# Fitting a minibinder to a DUF6318 protein

A surface that mixes aromatic rings with acidic side chains poses an awkward problem: covering the rings displaces water, but any charge buried along the way needs a new partner. Our target, a DUF6318 domain-containing protein from Ruania, offers such a surface to a 64-residue minibinder. All structures and effects here come from computation, not experiment.

Target sequence: MGACTPSGEEPTPTAEPTSESPSPSGGSSGESTDERPEVEAPERPVEMGEETVEGAVAAAKYFMQLHPYINATGDFTEWDALVDQRCVNFCAAARSDADELHDAGGYSIGGDVEFLSESGDGPYDVDSLENAYVVDLSVRFAASEDVSGDGSRQSYEAGEVDFRVALIWSDGDWAVVDAWTPEAE

Starting binder: MEAVIFFLLEEIERMYRAFRKFDRPYVKYFEEQLESGNDEALAYAREQYELRKRLDKEFRERRR

Backbone model:
């Protein structure tokens, strides 16, 4: 709350102009002549507001949509809000990869995801997790291209992957605690 | 300790193959953790790997 507010520092009223937009990282898009795309953040689906299997599925899909978004923009705000620190394999590697790309002045293009199938189950109580949910997704992702800060480019083909996401509901919100490719049977 | 690192690296390669986007930054990330001596992050990764195996088993066994 903030009685004394806090926020006084308010961070936001200035919404911004003053403290952000600085250099061209997106702010002066016209300068690059090339095509650093404007990428919109995925929206939180309404269903993920509830602790249900459908909510877990929605949260997992939202998580997967954030992956190309952080690669394209380097904006980790929503990723960091959703991903629990214990998700250290895929999540940490994906975060570090995007962070390194953007710290060097690069970005990614493409890689949008399409969900071919989805299913979830839960809750489970396993080990130290209570009320965990597991979601299987079959995902098609578009071709992508990384543009490095020195201008070099690396292309990646479109593909399909089966992916499993584990989530918990804690304090009124979802947290992704792991993501992996399940072993084939 | 080092065995845990090899398990993590093997899992990351499996994820890379699944995405067909084999970019070594993921492998580099874990190599940097090893070099920096970030034992806490590695312990969390080991716990997460073991938890994942249990979730796979439960999911398979509870639903056909």

The start has no reliably predicted position on the target. It serves as the first working design, the one against which replacements are made and compared. Replacements always refer to binder residues.

## Design 1: R14→T

R14→T yields a binder predicted to grip the target about as firmly as the start. The threonine, in helix 1, finds no consistent partner, and without a settled starting pose there are no old contacts to compare. R14 stays.

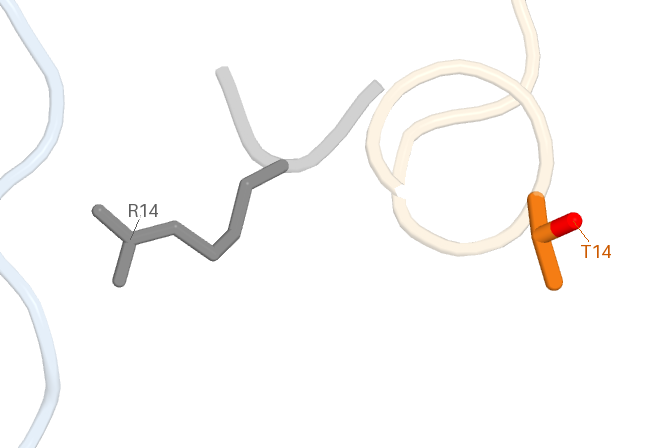
R14→T, with the old binder laid onto the new pose and no target residue near enough to draw; close-ups show old side chains in gray, new ones in orange and target residues in blue. Each close-up shows one of several predicted models, with close polar atoms joined by dashes; the discussion ignores those that don't recur across predictions.

## Design 2: Q48→N

What Q48→N does to predicted binding is improve it greatly. Where the glutamine had no dependable placement, the helix 3 asparagine hydrogen-bonds to target N89 and the backbone of target R86, and rests against target D178. The same amide on a shorter side chain plausibly fits this polar patch better. This becomes the working design.

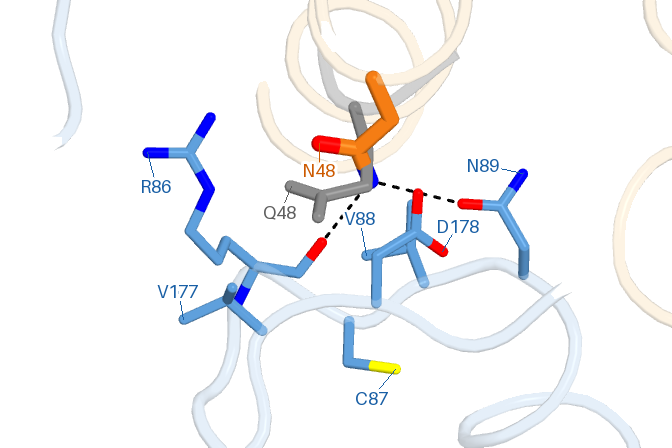
Q48→N with target R86, V88, N89, V177 and D178.

## Design 3: A18→G and K21→R

With these two loop replacements, computed affinity is higher. Position 18 only grazes the target, before and after. Arginine 21 keeps the lysine's salt bridge to target D146 and contact with target Y156, and adds a bridge to target D97, perhaps because its broad charged head can span both acids. Binder Y16 also gains contact with target F163, W180 and the A179 backbone. The credit cannot be divided, and both replacements are carried forward.

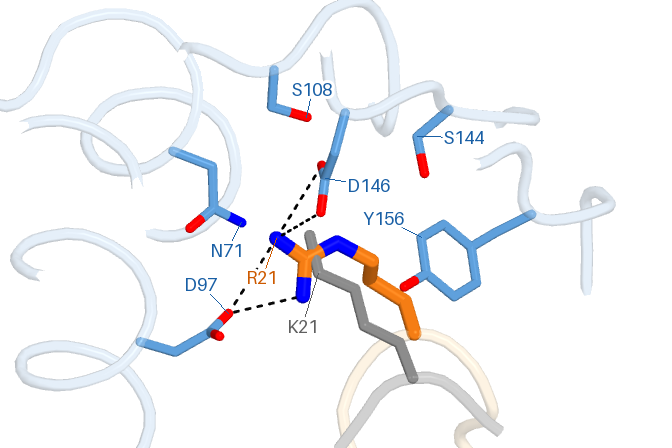
K21→R with target D97, S144, D146 and Y156.

## Design 4: R20→N

R20→N appears highly detrimental to predicted binding. In the loop, the arginine brushes target Y156 and the asparagine brushes target F141, which explains little. Binder Y16, however, loses target F90, F163 and the A179 backbone, suggesting an indirect shift in how the binder sits. R20 stays.

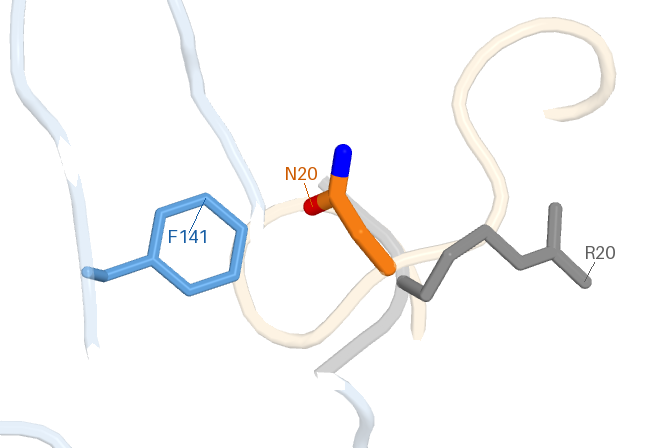
R20→N with target F141.

## Design 5: L55→I

The computed binding call for L55→I is essentially no change. The helix 3 leucine lies against target V126, V134 and W180, and isoleucine keeps the last two. This greasy patch seems to accept either shape. The working design retains leucine.

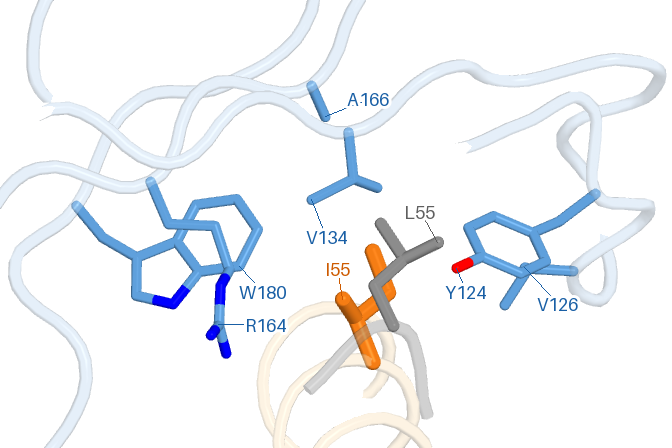
L55→I with target V126, V134 and W180.

## Design 6: N48→D and R54→Y

With these helix 3 replacements, the binder is predicted to hold the target far less firmly. Aspartate 48 trades hydrogen bonds to target R86 for one to target N89, and puts a negative charge beside target D178. Tyrosine 54 still touches target V126 but lacks the arginine's salt bridge to target D127. Either electrostatic change could be responsible, and neither replacement is kept.

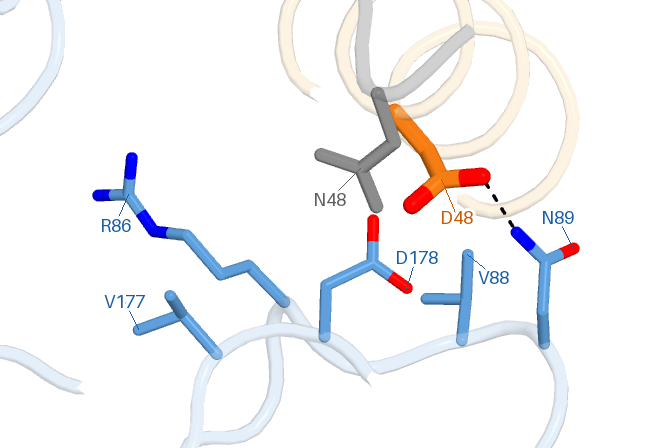
N48→D with target R86, N89 and D178.

## Design 7: R21→E

R21→E yields a binder with a much weaker modelled grip. The glutamate lies against target F141 and Y156, but the loop's salt bridges to target D97 and D146 vanish. This acidic corner most likely needs a positive partner. R21 stays.

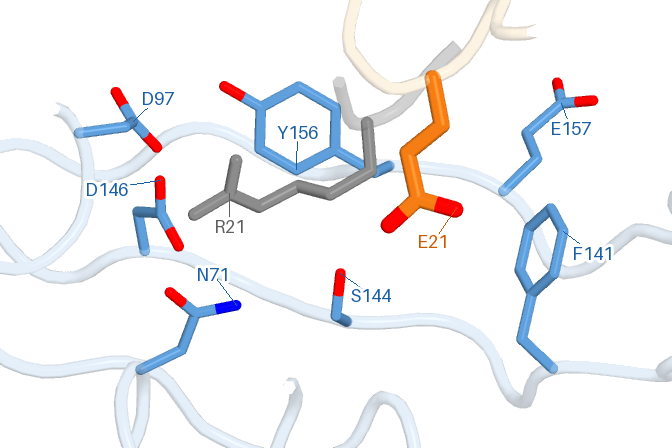
R21→E with target D97, F141, D146 and Y156.

## Design 8: E47→R and R62→E

This pair of helix 3 charge reversals sharply reduces predicted binding. E47 had a salt bridge to target R86, while its arginine successor has no lasting contact. R62 bridged to target D121 and hydrogen-bonded to the target P123 backbone; glutamate keeps contact with target Y124 but sets acid against acid at D121. Both reversals may contribute, and both are dropped.

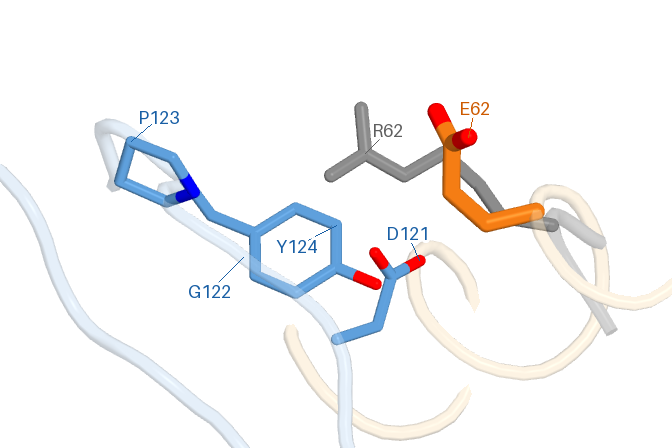
R62→E with target D121, P123 and Y124.

## Design 9: R52→V

The R52→V variant's computed affinity is far lower than the working design's. Valine, in helix 3, still rests against target D178 and W180, but the arginine's salt bridge to D178 is gone. Covering a carboxylate with a side chain that cannot bond to it is probably costly. The working design is unchanged.

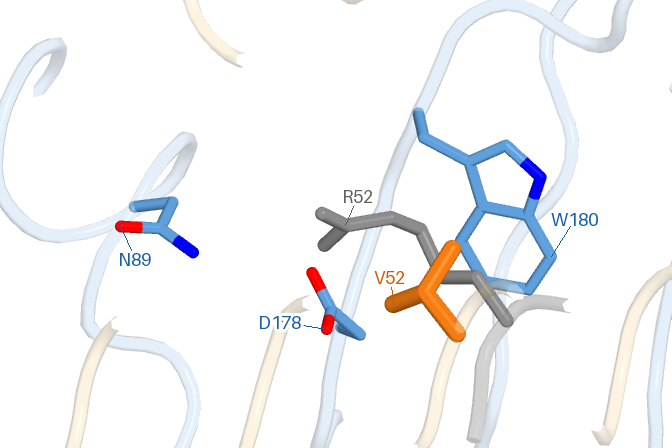
R52→V with target N89, D178 and W180.

## Design 10: N48→W and L51→Y

N48→W with L51→Y appears severely detrimental to modelled binding, leaving no trustworthy pose. Previously, N48 hydrogen-bonded to target R86, and L51 nestled against target V126, D127 and L129. Large rings on this face of helix 3 may simply not fit, though there are no reliable new contacts to confirm it. Both are discarded.

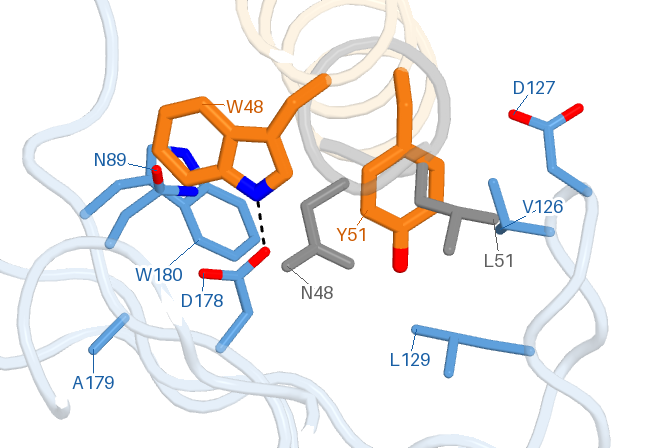
N48→W and L51→Y with target N89, V126, L129, D178 and W180.

## Design 11: R14→W and R63→L

The predicted binding call for this pair is a loss. In helix 1, tryptophan gives up a salt bridge to target E183 and settles against target F90, F163 and T181. Binder Y16 meanwhile loses F90 and F163, so the new ring may displace an existing one. At the end of helix 3, R63 skimmed target S119 and G120, while leucine finds no regular partner. Neither replacement is kept.

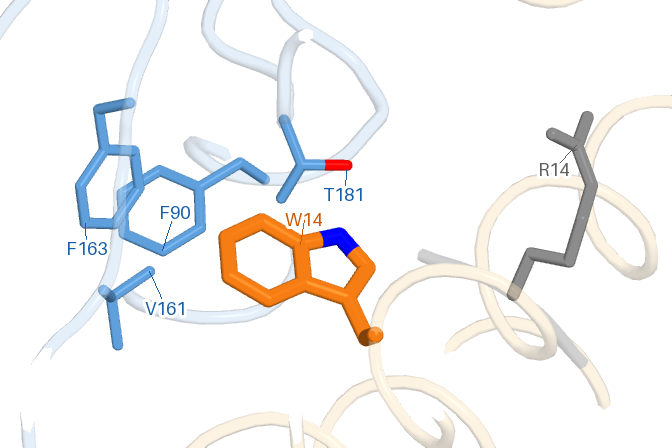
R14→W with target F90, F163 and T181, the old binder laid onto the new pose.

## Design 12: M15→E and F22→A

With M15→E and F22→A, the binder is expected to hold the target much less firmly. In helix 1, methionine only grazed target N89 and W180, and glutamate now leans on W180. In the loop, alanine loses the phenylalanine's contacts with target F90, A93 and A94. Uncovering that nonpolar patch is a plausible cause, but the added charge could matter too. Both are dropped.

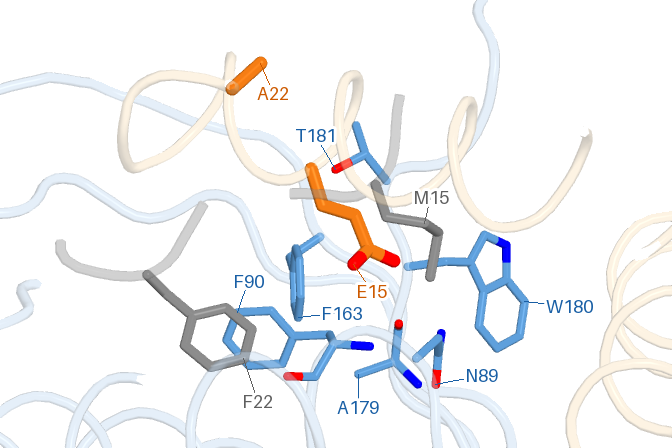
M15→E and F22→A with target N89, F90 and W180, the old binder laid onto the new pose.

## Design 13: A45→M and R52→S

These helix 3 replacements yield a binder predicted to grip more firmly. Alanine 45 hardly reached target V88 and N89; methionine lies against V88, and its backbone hydrogen-bonds to N89. Serine 52 keeps contact with target W180 and replaces the salt bridge to target D178 with side-chain and backbone hydrogen bonds. Unlike valine, it offers that acid a hydroxyl, which suggests that a donor can stand in for a charge. Neither replacement is tested alone, and both join the working design.

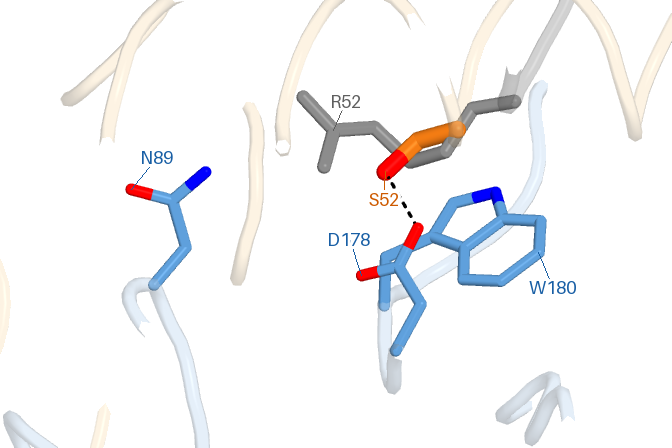
R52→S with target N89, D178 and W180.

## Design 14: F59→L

F59→L does essentially nothing to predicted binding. The helix 3 phenylalanine covers target D121, Y124, V134, D136 and R164. Leucine no longer reaches the aspartates but keeps the rest, so nonpolar bulk may matter more here than a ring. F59 stays.

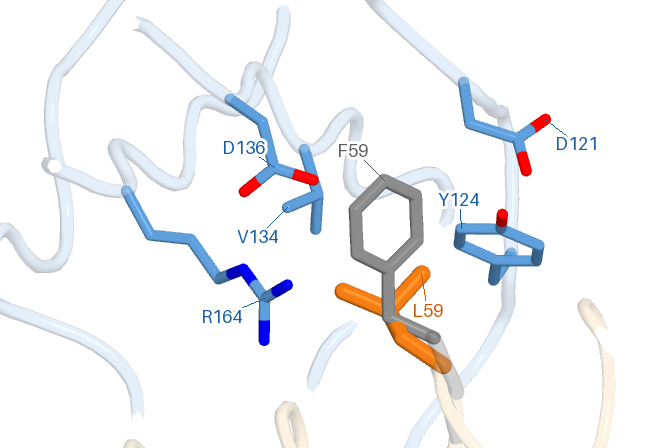
F59→L with target D121, Y124, V134, D136 and R164.

## Design 15: F22→I and R60→F

With F22→I and R60→F, computed affinity is much lower. In the loop, isoleucine keeps target F90 but loses target A93 and A94, and binder F19 slips off target M64 and H67. In helix 3, R60 only brushed target E183, and phenylalanine has no persistent contact. The contacts point toward position 22, although this pair alone cannot settle it. Neither is kept.

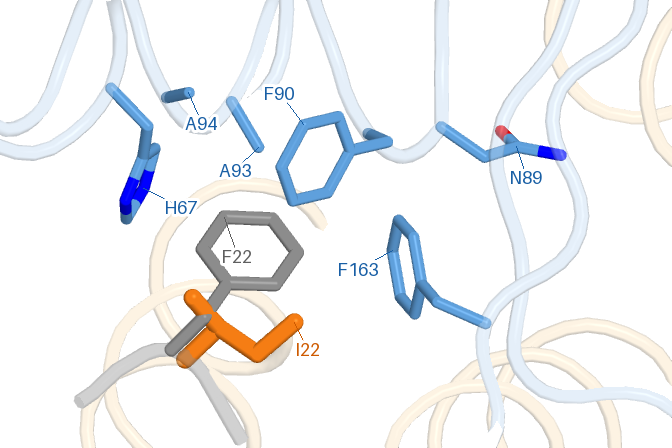
F22→I with target H67, F90, A93 and A94.

## Design 16: E32→R

E32→R appears inconsequential for modelled binding. The helix 2 glutamate sits near the similarly charged target E100, whereas arginine forms a salt bridge with it and a hydrogen bond to target S96. The contacts do not explain why this brings no clear gain. E32 stays.

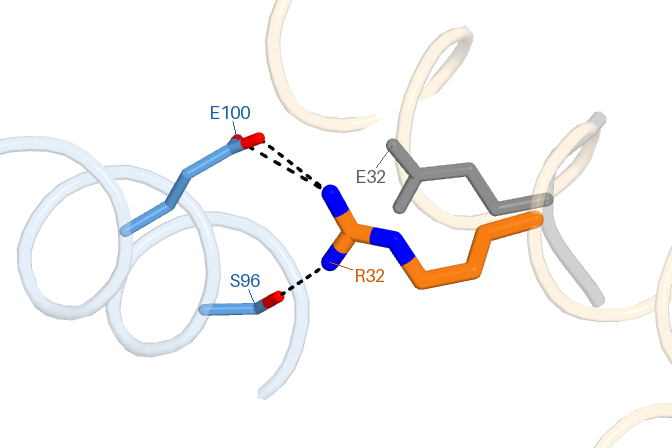
E32→R with target S96 and E100.

## Design 17: R21→K and S52→D

The computed call for R21→K with S52→D is a large loss. The loop lysine keeps target D146 and Y156 and touches target H67, but loses the bridge to target D97. In helix 3, aspartate still meets target W180 but exchanges hydrogen bonds to target D178 for repulsion. Both changes plausibly hurt, and both are dropped.

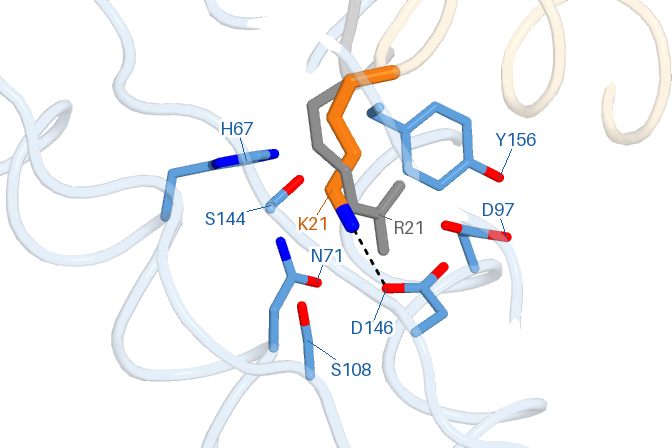
R21→K with target H67, D97, D146 and Y156.

## Design 18: R60→F

With R60→F alone, the binder is predicted to hold the target about as firmly. Only the arginine's glancing contact with target E183 disappears at this helix 3 position, and the ring finds no partner. That implicates F22→I as the likely cause of the loss in design 15. R60 stays.

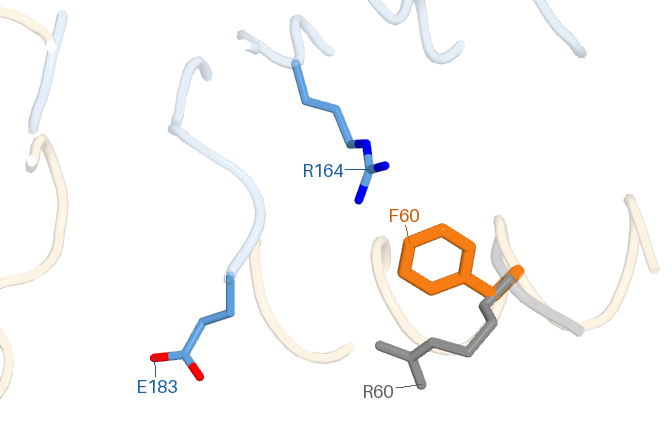
R60→F with target R164 and E183.

## The resulting binder

The best overall is design 13, which carries A18→G, K21→R, A45→M, Q48→N and R52→S. It has a confidently modelled interface and is predicted to bind far better than the start.

Final binder: MEAVIFFLLEEIERMYRGFRRFDRPYVKYFEEQLESGNDEALAYMRENYELSKRLDKEFRERRR

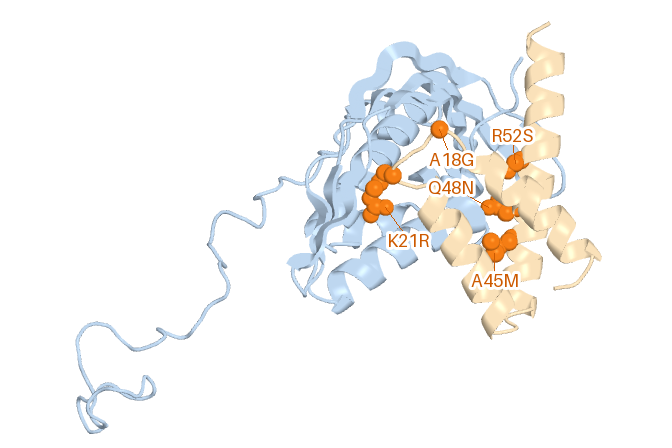
The final complex, with the target in pale blue, the binder in pale orange and side chains that differ from the start as orange spheres.

## What this target wants

The predictions favor aromatic side chains over the target's nonpolar patch around F90. Binder Y16 and F19 cover target F90 and F163, while F22 extends to target A93 and A94. Beside them, arginine at binder position 21 pairs with target D97 and D146. Binder R20 is also worth keeping, although its role seems indirect.

Along helix 3, the models favor a compact amide at 48, bonding to target D178 and the nearby backbone, and a hydrogen-bond donor at 52, with serine there and methionine at 45 the best combination tried. Binder positions 55 and 59 accept more than one hydrophobic shape, while 32 and 60 tolerate quite different chemistry.

The predictions disfavor an acid at binder position 21, valine at 52 and smaller side chains at 22. On the evidence of paired replacements, they also argue against acids at 48, 52 or 62, where they face target aspartates, and against large rings at 48 and 51 together.